The target is arginine decarboxylase, or one domain of it, an enzyme that converts arginine to agmatine.

Target sequence: MYLPKKIVLTSGYGVSDTELNSFDNALINAGINDFNLVKVSSIAPKGFSFADSNFLKNLKRGTVLHCILARYTTKLEENIASAICLLKTNDIGLITEYSGACTEKYAREMVLKMAETMCSQRSLKKEEVYFTSIEYKAKKQFSTVISACILV

Starting sequence of the 69-residue minibinder: VSEEEKNMEILKRLKEVAERIAKKLGAIDLSASMEDGVATFSIYRPGEFKPIKKLTAKNLEEVEKLRKQ

Folding the sequences together gives this model.
């Protein structure tokens, strides 16, 4: 049991002949490949900081990393997007994700709205909003977009 | 190397440039798009919906030019 202190926000996309490989390519594109990702719900601890760009590269491959993850895979010709919002409050951070056959703008608006609702429900003071997002105009090939908030 | 592999590499390399520029600007919020071989990164101040900088590239040569700025 541990309390994470550092956050990485990243997005990426991948294309391949199989769904699995399109997701793996998205992890590579986002720079979070070769880890074991364990999904958690929605909370960052008070006092988090952002990790620098090399932090994850210095971790041993196969390290277990906790994350909030938005992912969407299609084989259709359509615009797909994913987004993560991290809303910093006077206490905990609130993390939301959204993905689908939509625009990046829509996904960003949805994650912000959800995070503001969570903030209001807890009577917390919003201090800052951070996000990462991506969109990709998919073709008739397995295509995956991801956005992730890594807690380390 | 397929066209899709080239496009993924272009976006990955452009991301590195965007992160460096965002750090210089005191910003961390990035949005990315890829359409028809054109990669775009937009950089935002925290909580803002209007980007303070946009980077666009359709090949690695264009990425390198942005990297050198």
């Amino acid at each position: 049991m541990y309390l994470p202190k550092k956050i990485v926000l990243t997005s990426g996309y991948g294309v391949s002949d199989t769904e699995l490989n399109s997701f793996d390519n998205a992890l590579i594109n986002a720079g979070i490949n070769d880890f074991n990702l364990v999904k958690v719900s929605s909370i960052a601890p008070k006092g988090f900081s952002f990790a620098d760009s090399n932090f994850l590269k210095n971790l041993k491959r196969g390290t277990v990393l906790h994350c909030i993850l938005a992912r969407y895979t299609t084989k259709l010709e359509e615009n797909i997007a994913s987004a993560i919002c991290l809303l910093k409050t006077n206490d905990i951070g609130l993390i939301t994700e959204y993905s689908g056959a939509c625009t990046e703008k829509y996904a960003r608006e949805m994650v912000l709205k959800m995070a503001e609702t969570m903030c209001s429900q807890r009577s917390l003071k919003k201090e800052e909003v951070y996000f990462t997002s991506i969109e990709y105009k998919a073709k008739k090939q397995f295509s995956t977009v991801i956005s992730a908030c890594i807690l380390v | 190397v397929s066209e899709e592999e080239k496009n993924m590499e272009i976006l990955k390399r452009l991301k590195e440039v965007a992160e460096r520029i965002a750090k210089k600007l005191g910003a961390i919020d990035l949005s990315a798009s890829m359409e028809d071989g054109v990669a775009t990164f937009s950089i935002y101040r925290p909580g803002e919906f209007k980007p303070i900088k946009k980077l666009t590239a359709k090949n690695l040569e264009e990425v390198e030019k942005l990297r050198k700025q």

The site centres on the target strand running from E128 to K137, which pairs with the binder's first strand. Alongside it, the binder's first helix lies across target Y13 and V15. All structures and binding effects here are computed predictions, with no experimental measurement behind them. Each step places mutations in the best binder so far, called the parent.

## Step 1: A32→M

A32→M is predicted to leave the binder holding the target far less tightly. In the first strand, methionine keeps alanine's contact with target I134 and reaches target S11, but binder M8 and L30 lose backbone hydrogen bonds. This parent may accommodate the extra bulk only by shifting.

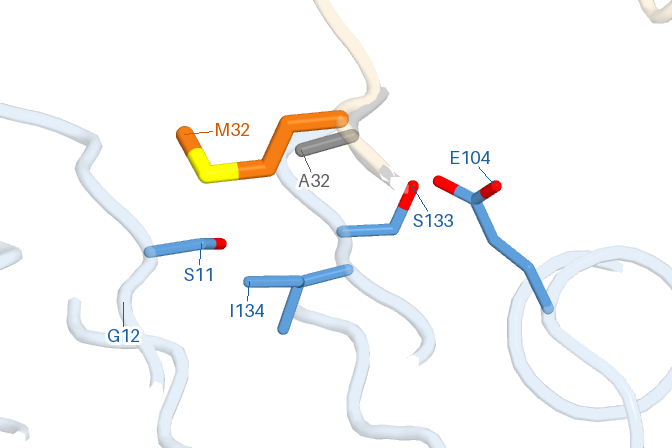
A32→M, with the old side chain gray, the new one orange, and target S11, G12, E104, S133 and I134 blue. Here and below, any dashes link polar atoms that lie close in one sampled model; the description keeps to bonds found in a majority of the models.

## Step 2: L11→I and M34→Y

The predicted affinity of the variant with L11→I and M34→Y drops sharply. Both positions still touch target Y13, but strand residue 34 loses its backbone bond to target K137, and binder M8 leaves Y13. Crowding around that ring is plausible, though neither mutation is isolated.

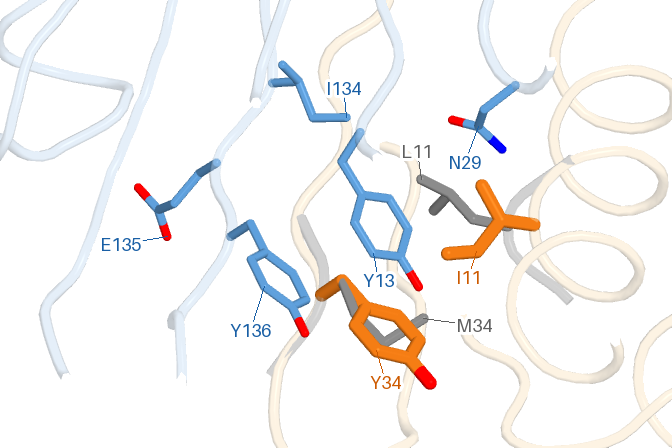
M34→Y and L11→I near target Y13, I134, E135 and Y136.

## Step 3: G47→Y

With G47→Y, the binder is expected to bind much worse. The loop glycine's backbone hydrogen bond to target V129 gives way to tyrosine packing against target K126 and V129, while binder Y44 and F49 lose contacts. Glycine may permit a loop shape that larger residues disfavor.

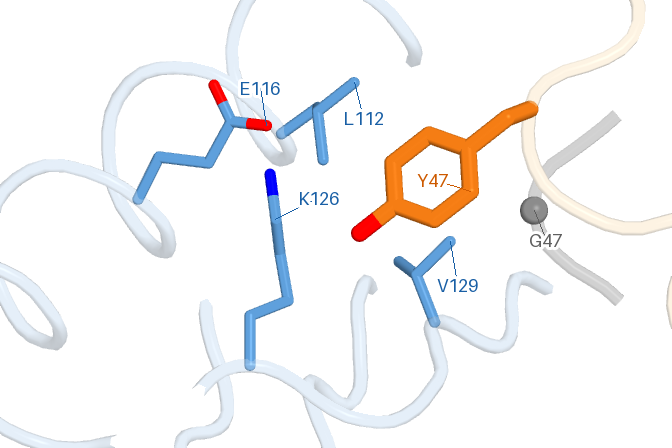
G47→Y with target L112, E116, K126 and V129.

## Step 4: S31→R

Swapped into the parent, S31→R boosts predicted binding and is carried forward. The strand serine's hydrogen bond to target E104 disappears, and arginine lies against target R108, which binder Y44 no longer contacts. Arginines can stack despite their like charges, but these contacts do not clearly explain the gain.

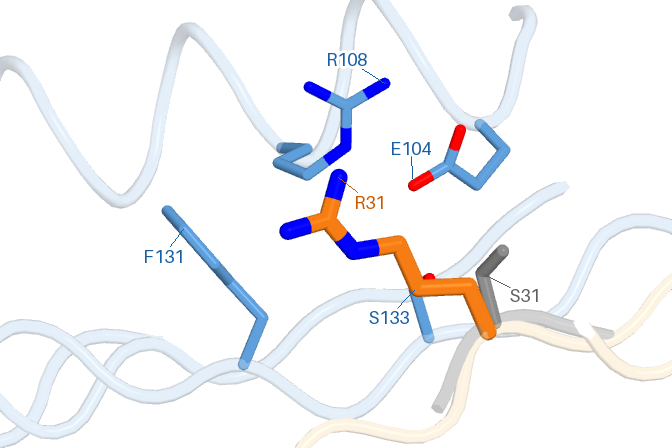
S31→R beside target E104, R108, F131 and S133.

## Step 5: A32→M

When A32→M enters the R31 parent, computed affinity falls steeply. Methionine again reaches target S11, and this time binder D29 loses its hydrogen bond to the backbone of target F131. As before, the larger side chain may disturb the strand's starting end.

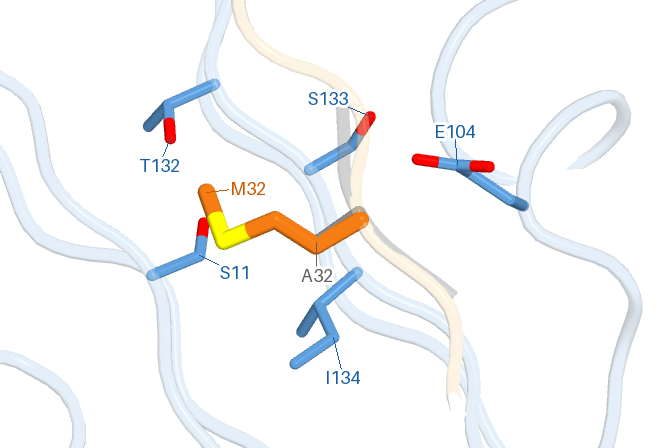
A32→M among target S11, E104, T132, S133 and I134.

## Step 6: L30→E

L30→E is predicted to loosen binding greatly. Leucine and glutamate make the same backbone bond to target S133, so the contacts leave the loss unexplained. One possibility is that the charge lands where the binder's own fold needs a hydrophobic residue.

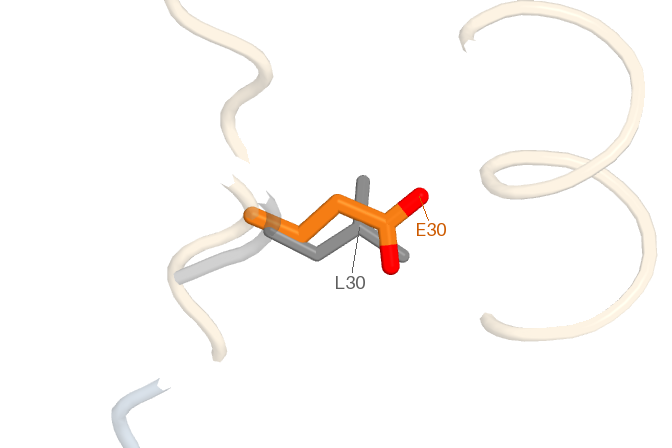
L30→E, with no target residue close enough to draw.

## Step 7: N7→D and S33→V

The variant carrying N7→D and S33→V has much lower modelled affinity. Before and after, helix position 7 only grazes target Y13, and strand position 33 only brushes target E135. The pair adds a negative charge and removes a hydroxyl, but no contact change accounts for the result.

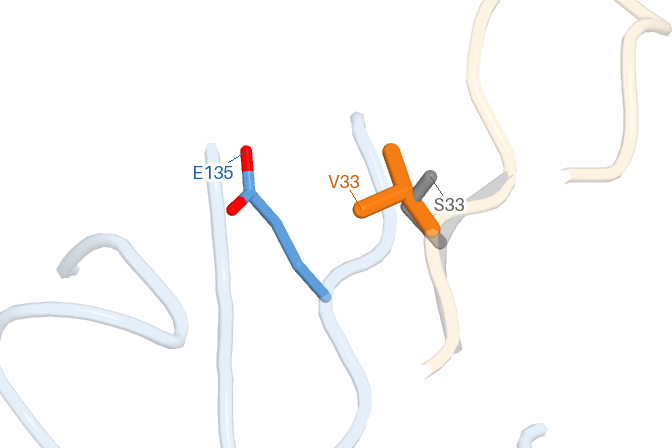
S33→V next to target E135.

## Step 8: R31→H and A32→L

If R31→H and A32→L are made, the binder is expected to bind far worse. In the parent, these strand residues rest on target R108 and I134, respectively. The variant cannot be placed reliably on the target, so its contacts and each mutation's share remain unknown.

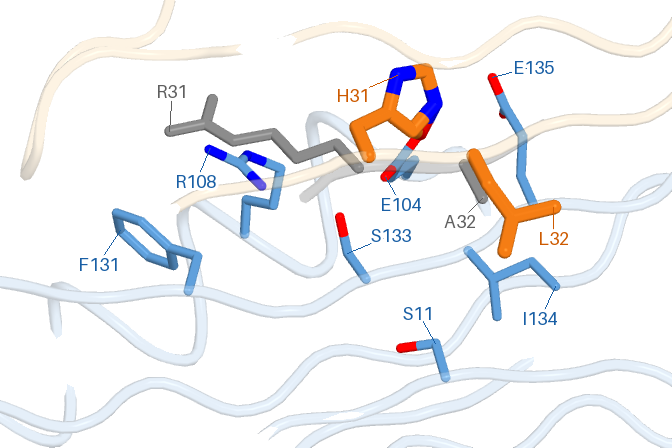
A32→L and R31→H with target S11, E104, R108 and I134.

## Step 9: K15→T and A32→R

Introduced together, K15→T and A32→R severely impair predicted binding. The short threonine loses the helix lysine's hydrogen bonds to target T10 and the backbone of target A30. Arginine bonds to target T132 but brings a charge beside hydrophobic I134, and binder D29 loses its bond to target F131. Either mutation could be costly.

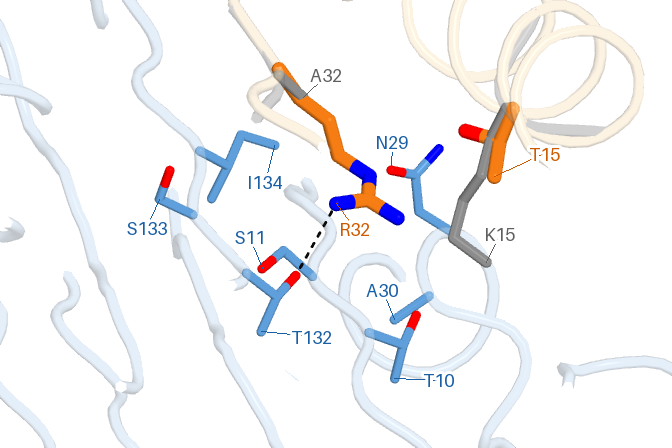
A32→R and K15→T near target T10, S11, A30, T132 and I134.

## Step 10: L11→F and S33→K

When L11→F and S33→K go into the binder, predicted affinity rises, and both are carried forward. Leucine in the helix contacts only target Y13, whereas phenylalanine also reaches G12, N29 and I134. Lysine in the strand settles against the oppositely charged target E135, and binder D36 gains a salt bridge to target K137. Broader packing and charge complementarity may both contribute.

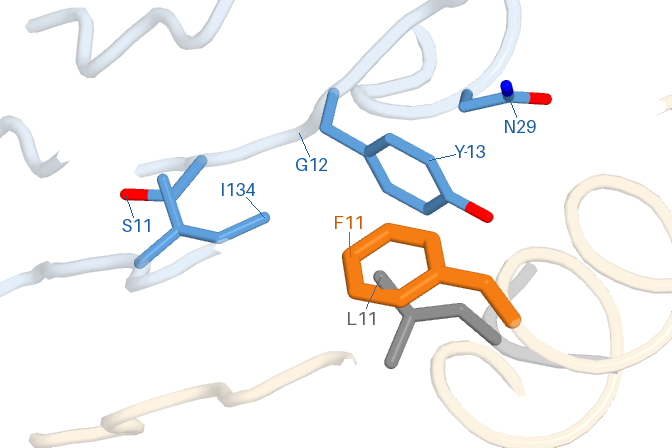
L11→F among target S11, G12, Y13, N29 and I134.

## Step 11: G47→I

G47→I is predicted to leave the complex much weaker. Glycine only skims target E128 and V129 in this parent, while isoleucine bonds to the V129 backbone and touches target F131. However, binder E48 approaches the like-charged target E128, and the binder's D36 salt bridge disappears, again suggesting an unfavorable rearrangement without glycine.

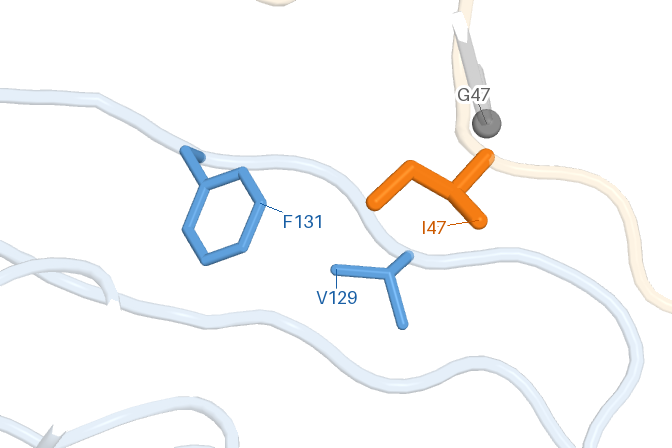
G47→I beside target V129 and F131.

## Step 12: A32→M and T56→I

The computed affinity of the variant with A32→M and T56→I is roughly maintained, and the parent stays. Methionine adds contact with target S11 while preserving strand pairing. Position 56, in the binder's third strand, makes no lasting target contact as either residue.

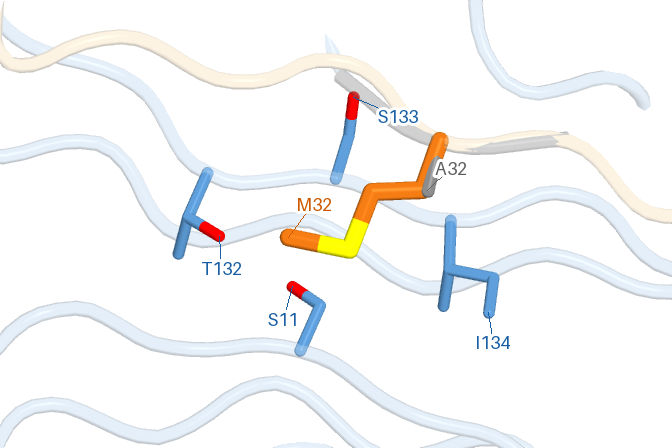
A32→M with target S11, T132, S133 and I134.

## Step 13: A32→M

With A32→M alone, the binder is expected to bind about equally well, and the mutation is not kept. Methionine touches target S11 and I134 as in steps 1 and 5, but the binder's strand now loses no hydrogen bonds. This tolerance does not need T56→I and apparently comes from binder F11, K33 or both.

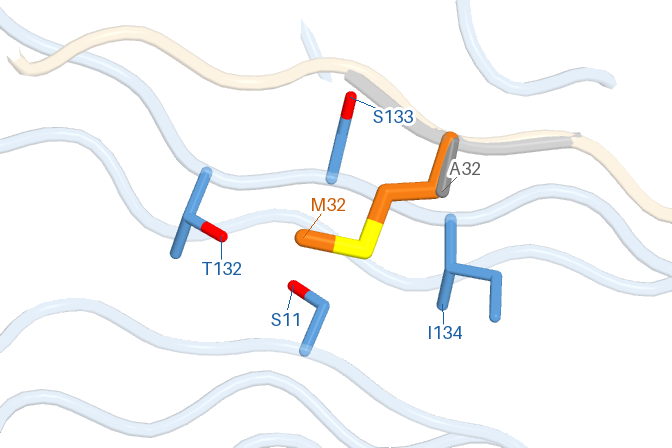
A32→M alone, near target S11, T132, S133 and I134.

## Step 14: N7→Q and D29→H

Placed in the parent, N7→Q and D29→H strongly impair modelled binding. Position 7 remains at the fringe of target Y13. Histidine still touches target F131 but lacks aspartate's hydrogen bond to its backbone, and binder R31 turns from target R108 to E104. Losing the small acid may unsettle the strand, although N7→Q could contribute.

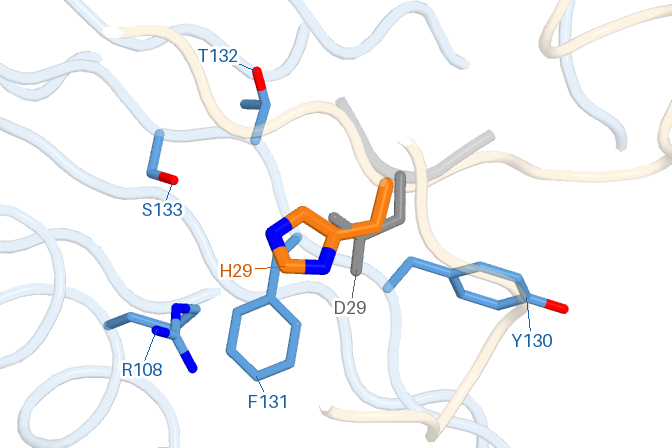
D29→H with target R108 and Y130 through S133.

## Step 15: F11→S and K23→F

When F11→S and K23→F enter the helix, predicted affinity falls. Serine retains only slight contact with target Y13 and N29 where the ring packed broadly, and phenylalanine at 23 forfeits a salt bridge to target D52. Either loss could account for the decline.

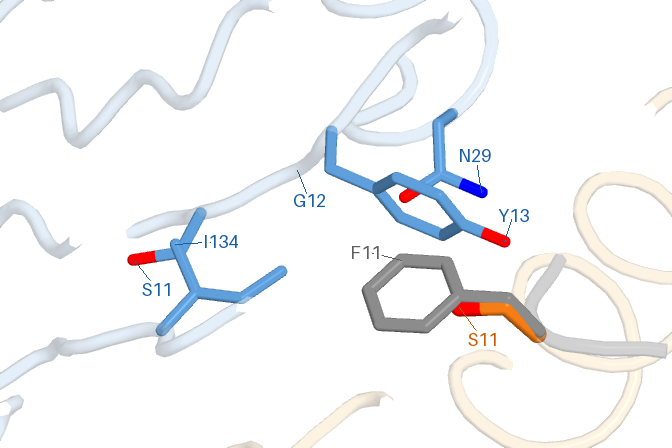
F11→S among target S11, G12, Y13, N29 and I134.

## Step 16: E19→G and A32→I

E19→G and A32→I are predicted to leave the binder less tightly bound. Glycine gives up only a glancing contact with target S53, and isoleucine retains alanine's partners, but binder K15 loses its bond to target A30. Glycine may destabilize the helix, or the branched isoleucine may fit poorly against target I134.

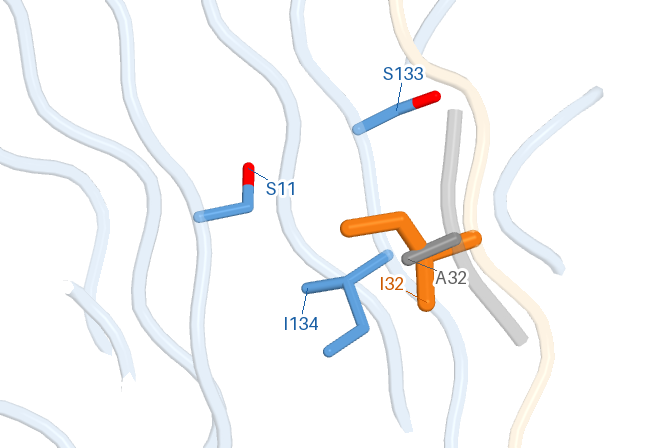
A32→I beside target S11, S133 and I134.

## Step 17: E4→A and M34→R

The variant with E4→A and M34→R shows decreased computed affinity. Alanine in the helix keeps contact with target V15 but no longer reaches Q141. Arginine preserves methionine's packing against target Y13 and Y136 and adds a hydrogen bond to Y13. That bond may not repay the lost contact or the cost of partly burying a charge.

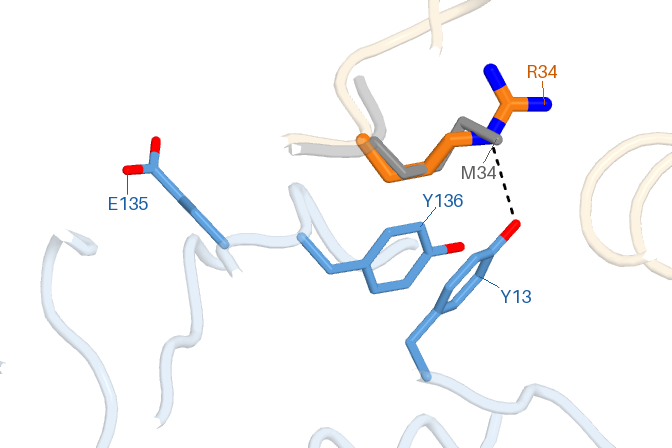
M34→R near target Y13, E135 and Y136.

## Step 18: D29→E and R31→S

If D29→E and R31→S are made, binding is expected to be far worse. Glutamate keeps the hydrogen bond to target F131, while serine trades contact with target R108 for its original bond to E104. Binder E4, M8 and D36 also lose contacts. The result agrees with step 4's preference for arginine, but the longer acid may share responsibility.

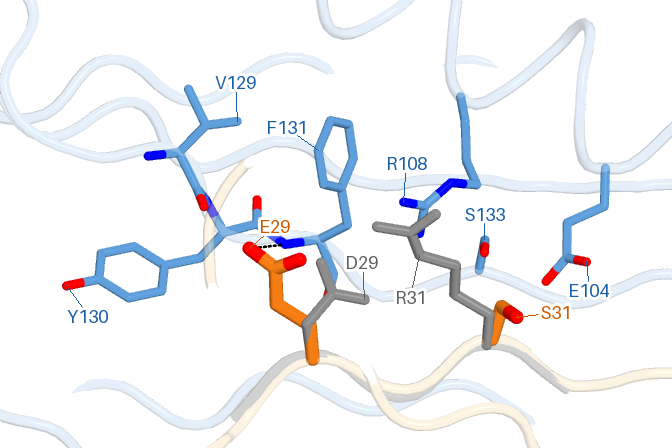
D29→E and R31→S with target E104, R108, Y130 and F131.

## Final design

The best design is that of step 10, which carries L11→F, S31→R and S33→K. It is predicted to bind far better than the start, with a confidently modelled interface.

Final sequence: VSEEEKNMEIFKRLKEVAERIAKKLGAIDLRAKMEDGVATFSIYRPGEFKPIKKLTAKNLEEVEKLRKQ

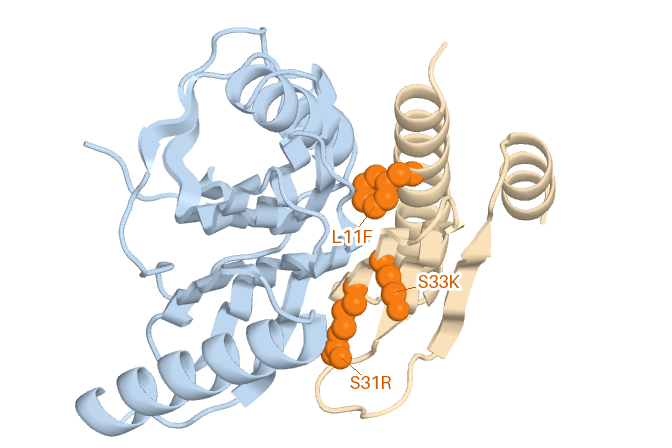
The final complex, with the target pale blue, the binder pale orange, and the side chains from L11→F, S31→R and S33→K as orange spheres.

## What the predictions favor

The predictions favor a binder whose residues 30, 32 and 34 pair through their backbones with target S133, E135 and K137. Along that strand, they prefer leucine to glutamate at 30 and arginine to serine at 31. Alanine suffices at 32, where methionine is at best neutral. Paired mutations, which are less conclusive, support a short acid at 29, lysine at 33 facing target E135, and flexible, nonpolar methionine at 34 against target Y13 and Y136.

On the binder's helix, similarly paired evidence favors an aromatic ring at 11 spanning target Y13 and I134, with lysines at 15 and 23 reaching target T10 and D52. The clearest changes to avoid are an acid at binder position 30 and a bulky replacement for G47. Extra bulk at 32 is also risky, since its added contacts never improve predicted binding.